# A nanobody at a helical site on a GntR family regulator

The target is a GntR family transcriptional regulator from a Cloacimonadota bacterium: MKFNDNIPIYLQIKEEIENAIITSSLKEEEAIPSIRTLAQQYRLNPQTVSNAISELLNQGVLFKKRGIGMFVEKGAQTRLTKAKRKKFLEIDLQACIEKSKSLGLTKTELIKTIEANYPVGGE

The starting binder is a nanobody (VHH): QVQLQESGGGLVQAGGSLRLSCAASGRTSSLYNMGWFRQAPGKEREFVAAVGVNLGFTYNADSVKGRFTISRDNAKNTVSLQMNSLKPEDTAVYYCAAAGRYGSERSGLLYWGQGTQVTVSS

The two are predicted to dock like this:
């Protein structure tokens, strides 16, 4: 039995576009290149690019202007940031807490680690 | 935590070319985007170009599309900006910038270089 440890390429494409929106490298209402252009320019499989774009369209991160192209939806940065925060708190952090309990880490040890890695004073 | 060092600025005649470079050091594994902003005297700092560190998608401001090309060498943690067909209005201090996964200019979570002067004369 083989395990595939590779992250699916379509998720990497989706995350790249999402991060560009979150970091303001790709602005709201800005056009993105076509699926064919993205696939050619970055040497990616067109169907894999299409899968990533379709998810972003379904999630309201992108919208299509028929005959013109694809664009970043208004409000996408805020919605993406909120969704990423929610997923982190409800899924990723919960998984880390469950793993920490299975490794015998105490609540006190976890809190100390959190405090040590958050800035104090905020300057 | 992350330090950015720019190089390659200078004086160039209109129509000429210049190549800026930025090297990142420190905890660079947390970086998701690297790029360039610029600030002309009396103006606000504006986005120029950025590149994603994983797949290398590039993003350019409209004012520089077709003239500037951003590229990244992941092995050396460097980003370069090839600036062709330079115009006097490109005169500015150019700042290298880098961001973690959720950092943005809006959030204030960008790392900044010291800036390098680019002057384009007639």
């Amino acid at each position: 039995m083989k395990f595939n440890d590779n992250i699916p390429i379509y998720l990497q494409i989706k995350e790249e576009i999402e991060n560009a929106i979150i970091t303001s490298s790709l602005k709201e209402e800005e056009a993105i290149p076509s699926i064919r252009t993205l696939a050619q320019q970055y040497r990616l499989n067109p169907q894999t690019v299409s899968n990533a774009i379709s998810e972003l369209l379904n999630q309201g991160v992108l919208f299509k202007k028929r005959g013109i192209g694809m664009f970043v939806e208004k409000g996408a940065q805020t919605r993406l940031t909120k969704a990423k925060r929610k997923k982190f708190l409800e899924i990723d952090l919960q998984a880390c807490i469950e793993k920490s309990k299975s490794l015998g880490l105490t609540k006190t040890e976890l809190i100390k680690t959190i405090e040590a890695n958050y800035p104090v004073g905020g300057e | 935590q992350v330090q950015l060092q720019e190089s390659g600025g200078g004086l160039v005649q209109a129509g000429g070319s210049l190549r800026l470079s930025c090297a990142a050091s420190g905890r660079t594994s947390s970086l998701y985007n690297m790029g360039w902003f610029r600030q002309a005297p009396g103006k606000e700092r504006e986005f120029v170009a950025a590149v994603g560190v994983n797949l290398g998608f590039t993003y350019n401001a409209d004012s520089v599309k077709g003239r500037f090309t951003i590229s990244r060498d992941n092995a050396k943690n460097t980003v370069s900006l090839q600036m062709n067909s330079l115009k006097p209005e490109d005169t500015a201090v150019y700042y290298c910038a880098a961001a973690g996964r959720y950092g943005s200019e809006r959030s204030g979570l960008l790392y900044w270089g010291q800036g390098t002067q680019v002057t384009v004369s007639s």

The site centres on the target helix that carries Q12 through T23, where acidic E15 and E16 lie beside hydrophobic I13 and I17. From the binder's CDR2 loop, L55 rests on this helix, F57 fills a patch extending to target L38, Y42 and L44, and Y59 covers target A20, S25 and L26. CDR1 meets target E15, N19 and T23, while CDR3 reaches as far as target Q77 and K84.

All structures and binding effects described here are computed, not measured. Numbering runs sequentially along each chain, without an antibody scheme. Mutations are always in the binder, and each design is compared with its parent, the best design so far.

## CDR3 and the CDR2 loop

Y102D+R106T, both in CDR3, makes predicted binding much weaker. In the parent, Y102 lies against target K84 and R106 hydrogen-bonds to target Q77. The mutant has no reliably modelled position on the target. The shorter replacements may fail to reach these partners, even though aspartate complements lysine in charge.

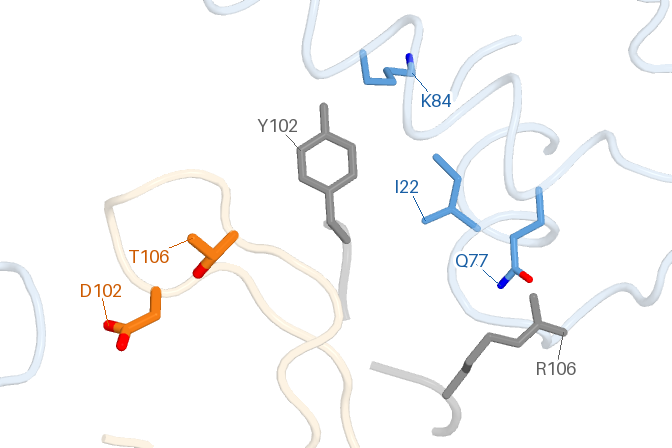
Y102D+R106T is laid onto the parent's pose, with old side chains in gray, new ones in orange, and target I22, Q77 and K84 in blue. In every panel, a dashed line is a polar contact in that particular model; the text goes by what most predictions agree on, which may be fewer bonds.

With G56V+F57W in CDR2, predicted binding is far weaker. Both original residues hydrogen-bond through their backbones to target E16, and F57 nestles among target I13, E16, I17, L38, Y42 and L44. No dependable complex emerges for the mutant. Valine may resist a backbone conformation that glycine allows, or tryptophan may overfill the patch.

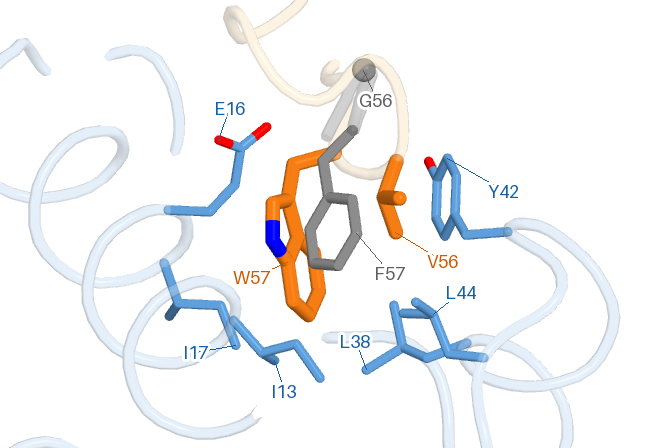
G56V+F57W is overlaid on the parent's pose beside target I13, E16, I17, L38, Y42 and L44.

L55Y+S104F gives much weaker predicted binding. The parent's L55 contacts target Q12, I13 and E16, and its S104, in CDR3, sits against target T23. With aromatic rings at both positions, the binder's placement becomes uncertain. Crowding is plausible, but it cannot be assigned to either mutation.

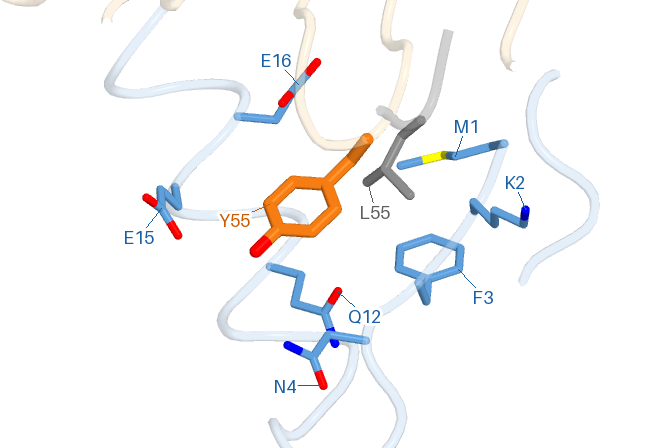
L55Y is shown with target Q12, E15, E16 and the target's N-terminal residues.

For G52I+R101N, predicted binding is also far weaker. Binder G52, in CDR2, only grazes target E16, whereas R101, in CDR3, forms a salt bridge with target E15. The mutant cannot be placed with confidence. Asparagine lacks the charge for that bridge, and isoleucine may need more room than the glycine position offers.

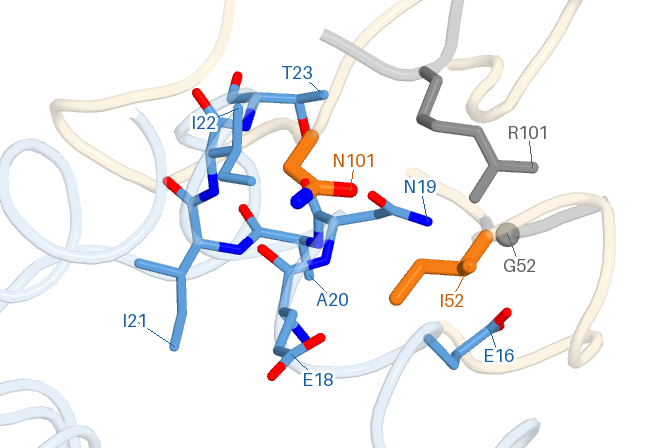
G52I+R101N is superimposed on the parent's pose near target E16 and E18 through T23.

N54V+S104K leaves predicted binding much weaker than the parent's. Originally, CDR2 residue N54 makes marginal contact with target E16, and S104 rests on target T23. No trustworthy pose shows what replaces these contacts. A branched valine could distort CDR2, or a long, charged lysine could fit poorly where serine sat.

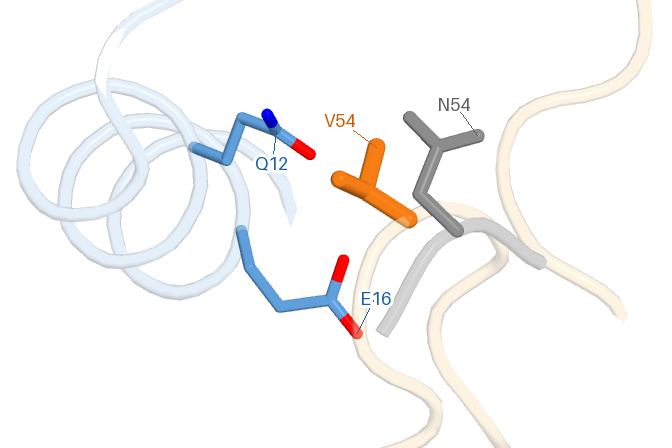
N54V is laid onto the parent's pose next to target Q12 and E16.

## The helix face around target E15 and E16

Y32R+L55I makes predicted binding much stronger. In CDR1, Y32 hydrogen-bonds to target E15 and lies against target E15 and N19; R32 exchanges these contacts for a salt bridge with E15. In CDR2, I55 keeps leucine's packing against target Q12, I13 and E16 and adds a backbone hydrogen bond to E16. Arginine plausibly suits the acidic surface, and isoleucine may settle the loop, but their contributions cannot be separated. This design becomes the parent, carrying both mutations forward.

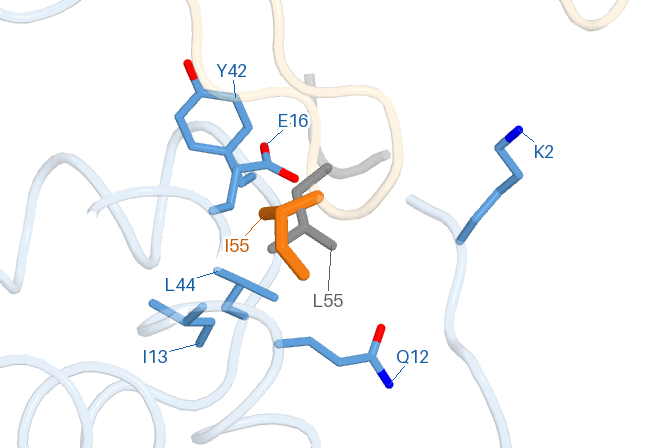
L55I is shown among target K2, Q12, I13, E16, Y42 and L44.

With I55K alone, predicted binding becomes far weaker. The parent's isoleucine fits against target Q12, I13 and E16, while the lysine variant has no convincing pose. A nearby glutamate is evidently not enough to make a positive charge useful here. The likely need is for a nonpolar side chain beside target I13.

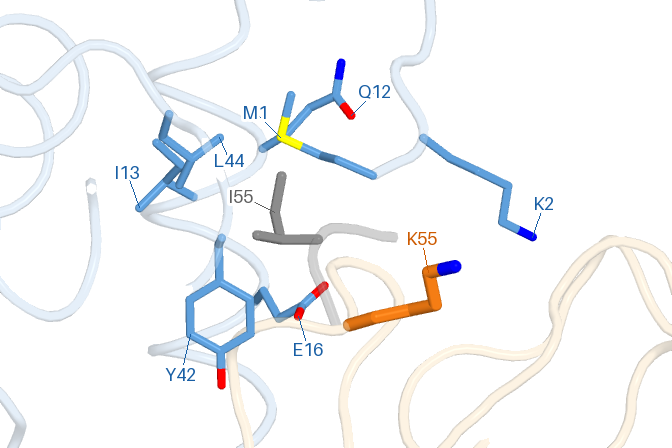
I55K is overlaid on the parent's pose, with target residues including Q12, I13 and E16.

I55Y likewise yields much weaker predicted binding. Isoleucine's packing and its backbone bond to target E16 give way to an uncertain arrangement. Tyrosine offers ample hydrophobic surface, so its size, flat shape or hydroxyl may be the difficulty. Together with the leucine and lysine variants, this suggests that binder position 55 prefers a compact aliphatic group.

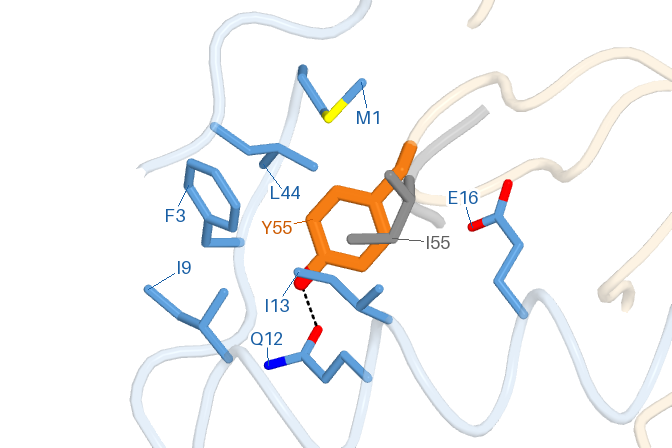
I55Y appears with target M1, F3, I9, Q12, I13, E16 and L44.

## The base of CDR2 and target S25

Predicted binding is far weaker for A50H+G56M. In the parent's CDR2, A50 just brushes target S25, and the G56 backbone bonds to target E16. Both mutations add considerable bulk, and the complex is no longer modelled reliably. As with valine, methionine at position 56 may disturb the loop, although neither is tested alone.

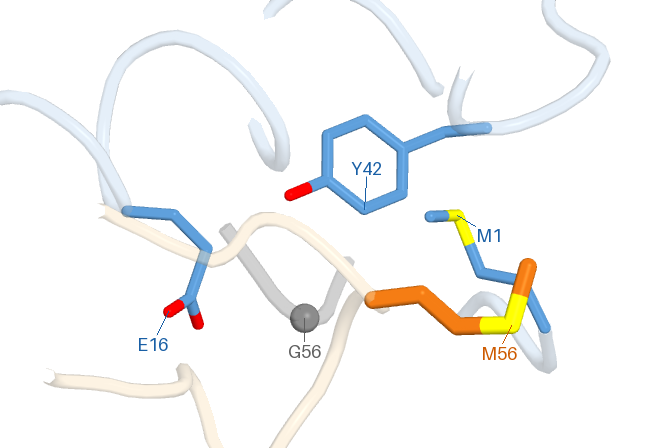
G56M is shown beside target M1, E16 and Y42.

A50Y+G108L results in much weaker predicted binding. Binder A50 and G108, the latter in CDR3, scarcely reach target S25 and I22, respectively. Now Y50 packs against target A20 and S25, L108 packs against target I22, and binder Q1 gains a hydrogen bond to target N117. These added contacts do not explain the result, and they show that more contact need not mean a better fit.

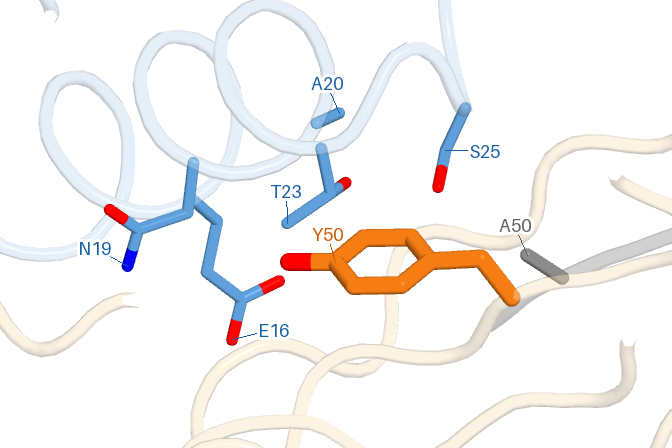
A50Y is shown with target E16, N19, A20, T23 and S25.

A50N on its own makes predicted binding weaker. Where alanine hardly meets target S25, asparagine lies against it and forms a hydrogen bond. Meanwhile, binder N33 loses its hydrogen bond to target T23. The new interaction may come at a neighbour's expense, and all the replacements at position 50 are consistent with a preference for a small residue.

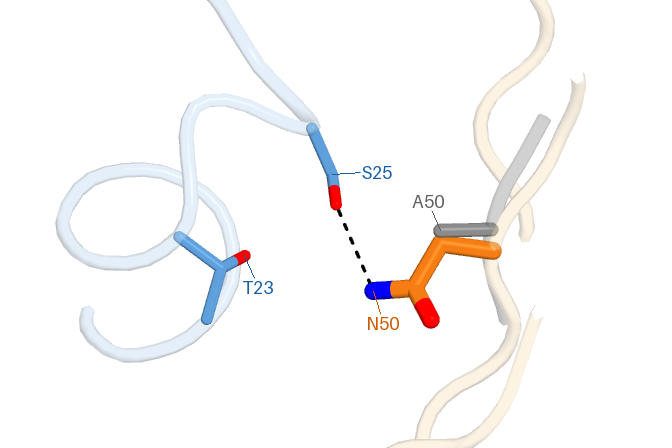
A50N appears next to target T23 and S25.

## CDR residues along the target helix

With R32K+N54L, predicted binding is much weaker. In the parent, R32 forms a salt bridge with target E15, and the N54 backbone hydrogen-bonds to target E16. The mutant's binding geometry is unresolved. Lysine keeps the charge but lacks arginine's reach and broad hydrogen-bonding group, while leucine, like valine earlier, makes position 54 nonpolar. Either change could be responsible.

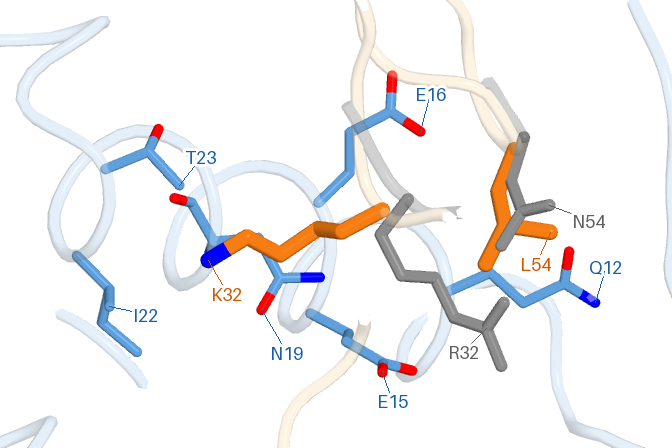
R32K+N54L is laid onto the parent's pose along target Q12, E15, E16, N19, I22 and T23.

G52K+G108T produces far weaker predicted binding. The binder's G52 and G108 lightly touch target E16 and I22, respectively, and their replacement leaves no credible pose. Sparse contact does not necessarily mean spare room, since glycine may permit a close approach or a particular backbone shape. That reading fits the earlier mutations at both positions, though none is isolated.

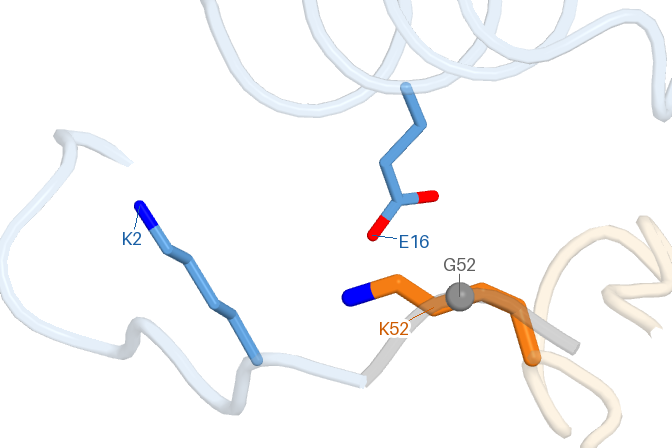
G52K is shown near target K2 and E16.

## CDR1 at target T23 and S25

N33E makes predicted binding stronger. The parent's N33, in CDR1, hydrogen-bonds to target T23 and S25. Glutamate keeps both partners and also packs against T23. Its extra methylene probably improves the reach, and its carboxylate is well suited to accepting hydrogen bonds from threonine and serine hydroxyls. The mutation is retained in the new parent.

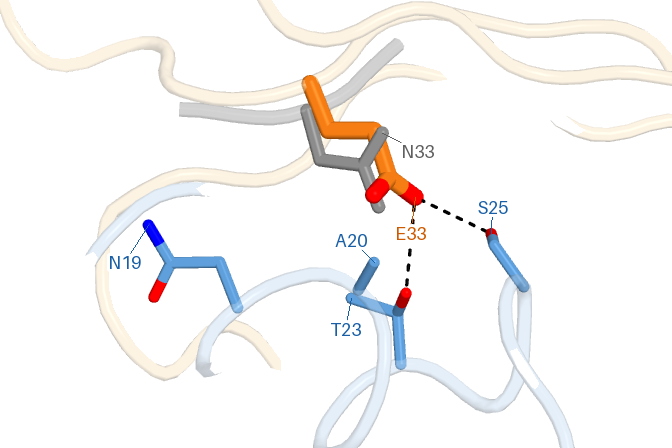
N33E is shown with target N19, A20, T23 and S25.

For E33Y+T58K, predicted binding is much weaker. Binder Y33 lies against target T23 and S25 and keeps a hydrogen bond to S25, but loses glutamate's bond to T23. In CDR2, K58 preserves threonine's backbone bond to target Y42. Elsewhere, binder I55 gains contact with target L44, and binder Y102 packs against target F88 and hydrogen-bonds to target D92. The lost bond to target T23 echoes A50N and may matter more than these gains, but the lysine could also contribute.

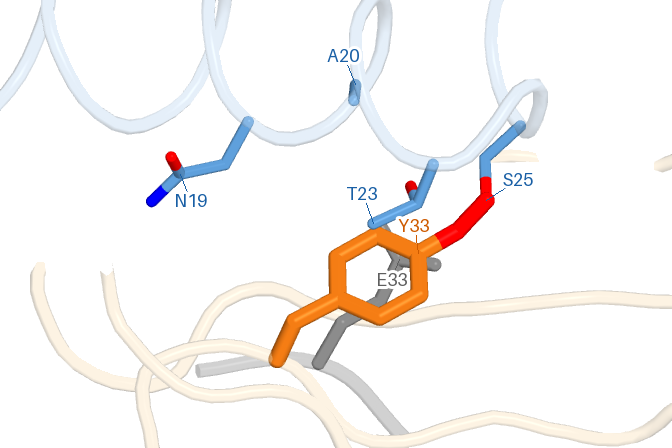
E33Y appears beside target N19, A20, T23 and S25.

## The whole interface

The best design overall is Y32R+N33E+L55I, with much stronger predicted binding than the start and a confidently modelled interface.

Its sequence is: QVQLQESGGGLVQAGGSLRLSCAASGRTSSLREMGWFRQAPGKEREFVAAVGVNIGFTYNADSVKGRFTISRDNAKNTVSLQMNSLKPEDTAVYYCAAAGRYGSERSGLLYWGQGTQVTVSS

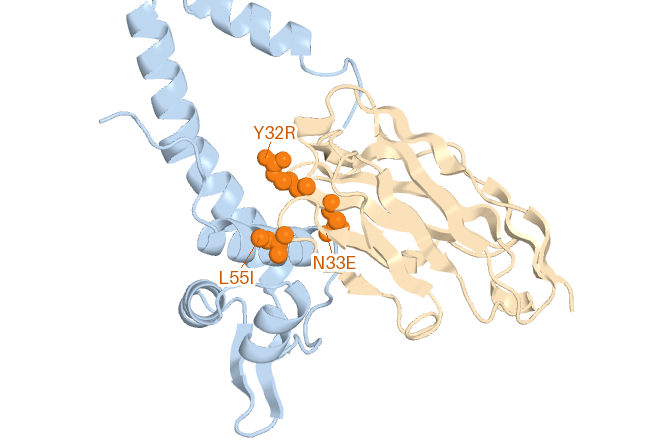
The final complex is shown with the target in pale blue, the binder in pale orange, and the side chains of Y32R+N33E+L55I as orange spheres.

The predictions favor a binder that combines backbone recognition with closely fitted hydrophobic packing. In CDR2, the backbone of residues 54 through 57 hydrogen-bonds to target E16, and that of T58 to target Y42. A compact aliphatic side chain at binder position 55 covers target I13, alongside the phenyl ring of binder F57. Further aromatic contacts come from binder Y59 on target A20, S25 and L26, framework F47 on target S25, and binder Y102 on target K84, although none of these is tested alone.

In CDR1, the predictions favor glutamate at position 33, reaching both target T23 and S25. Arginine is favored at position 32, with the caution that its benefit is seen only together with I55. Its salt bridge to target E15, like that of binder R101, is not among the final model's main contacts.

The changes to avoid are lysine or tyrosine at binder position 55, enlargement of A50, and probably anything that costs position 33 its bond to target T23. On the less direct evidence of paired mutations, the predictions also favor keeping the binder's glycines at 52, 56 and 108, asparagine at 54 and a small residue at 104.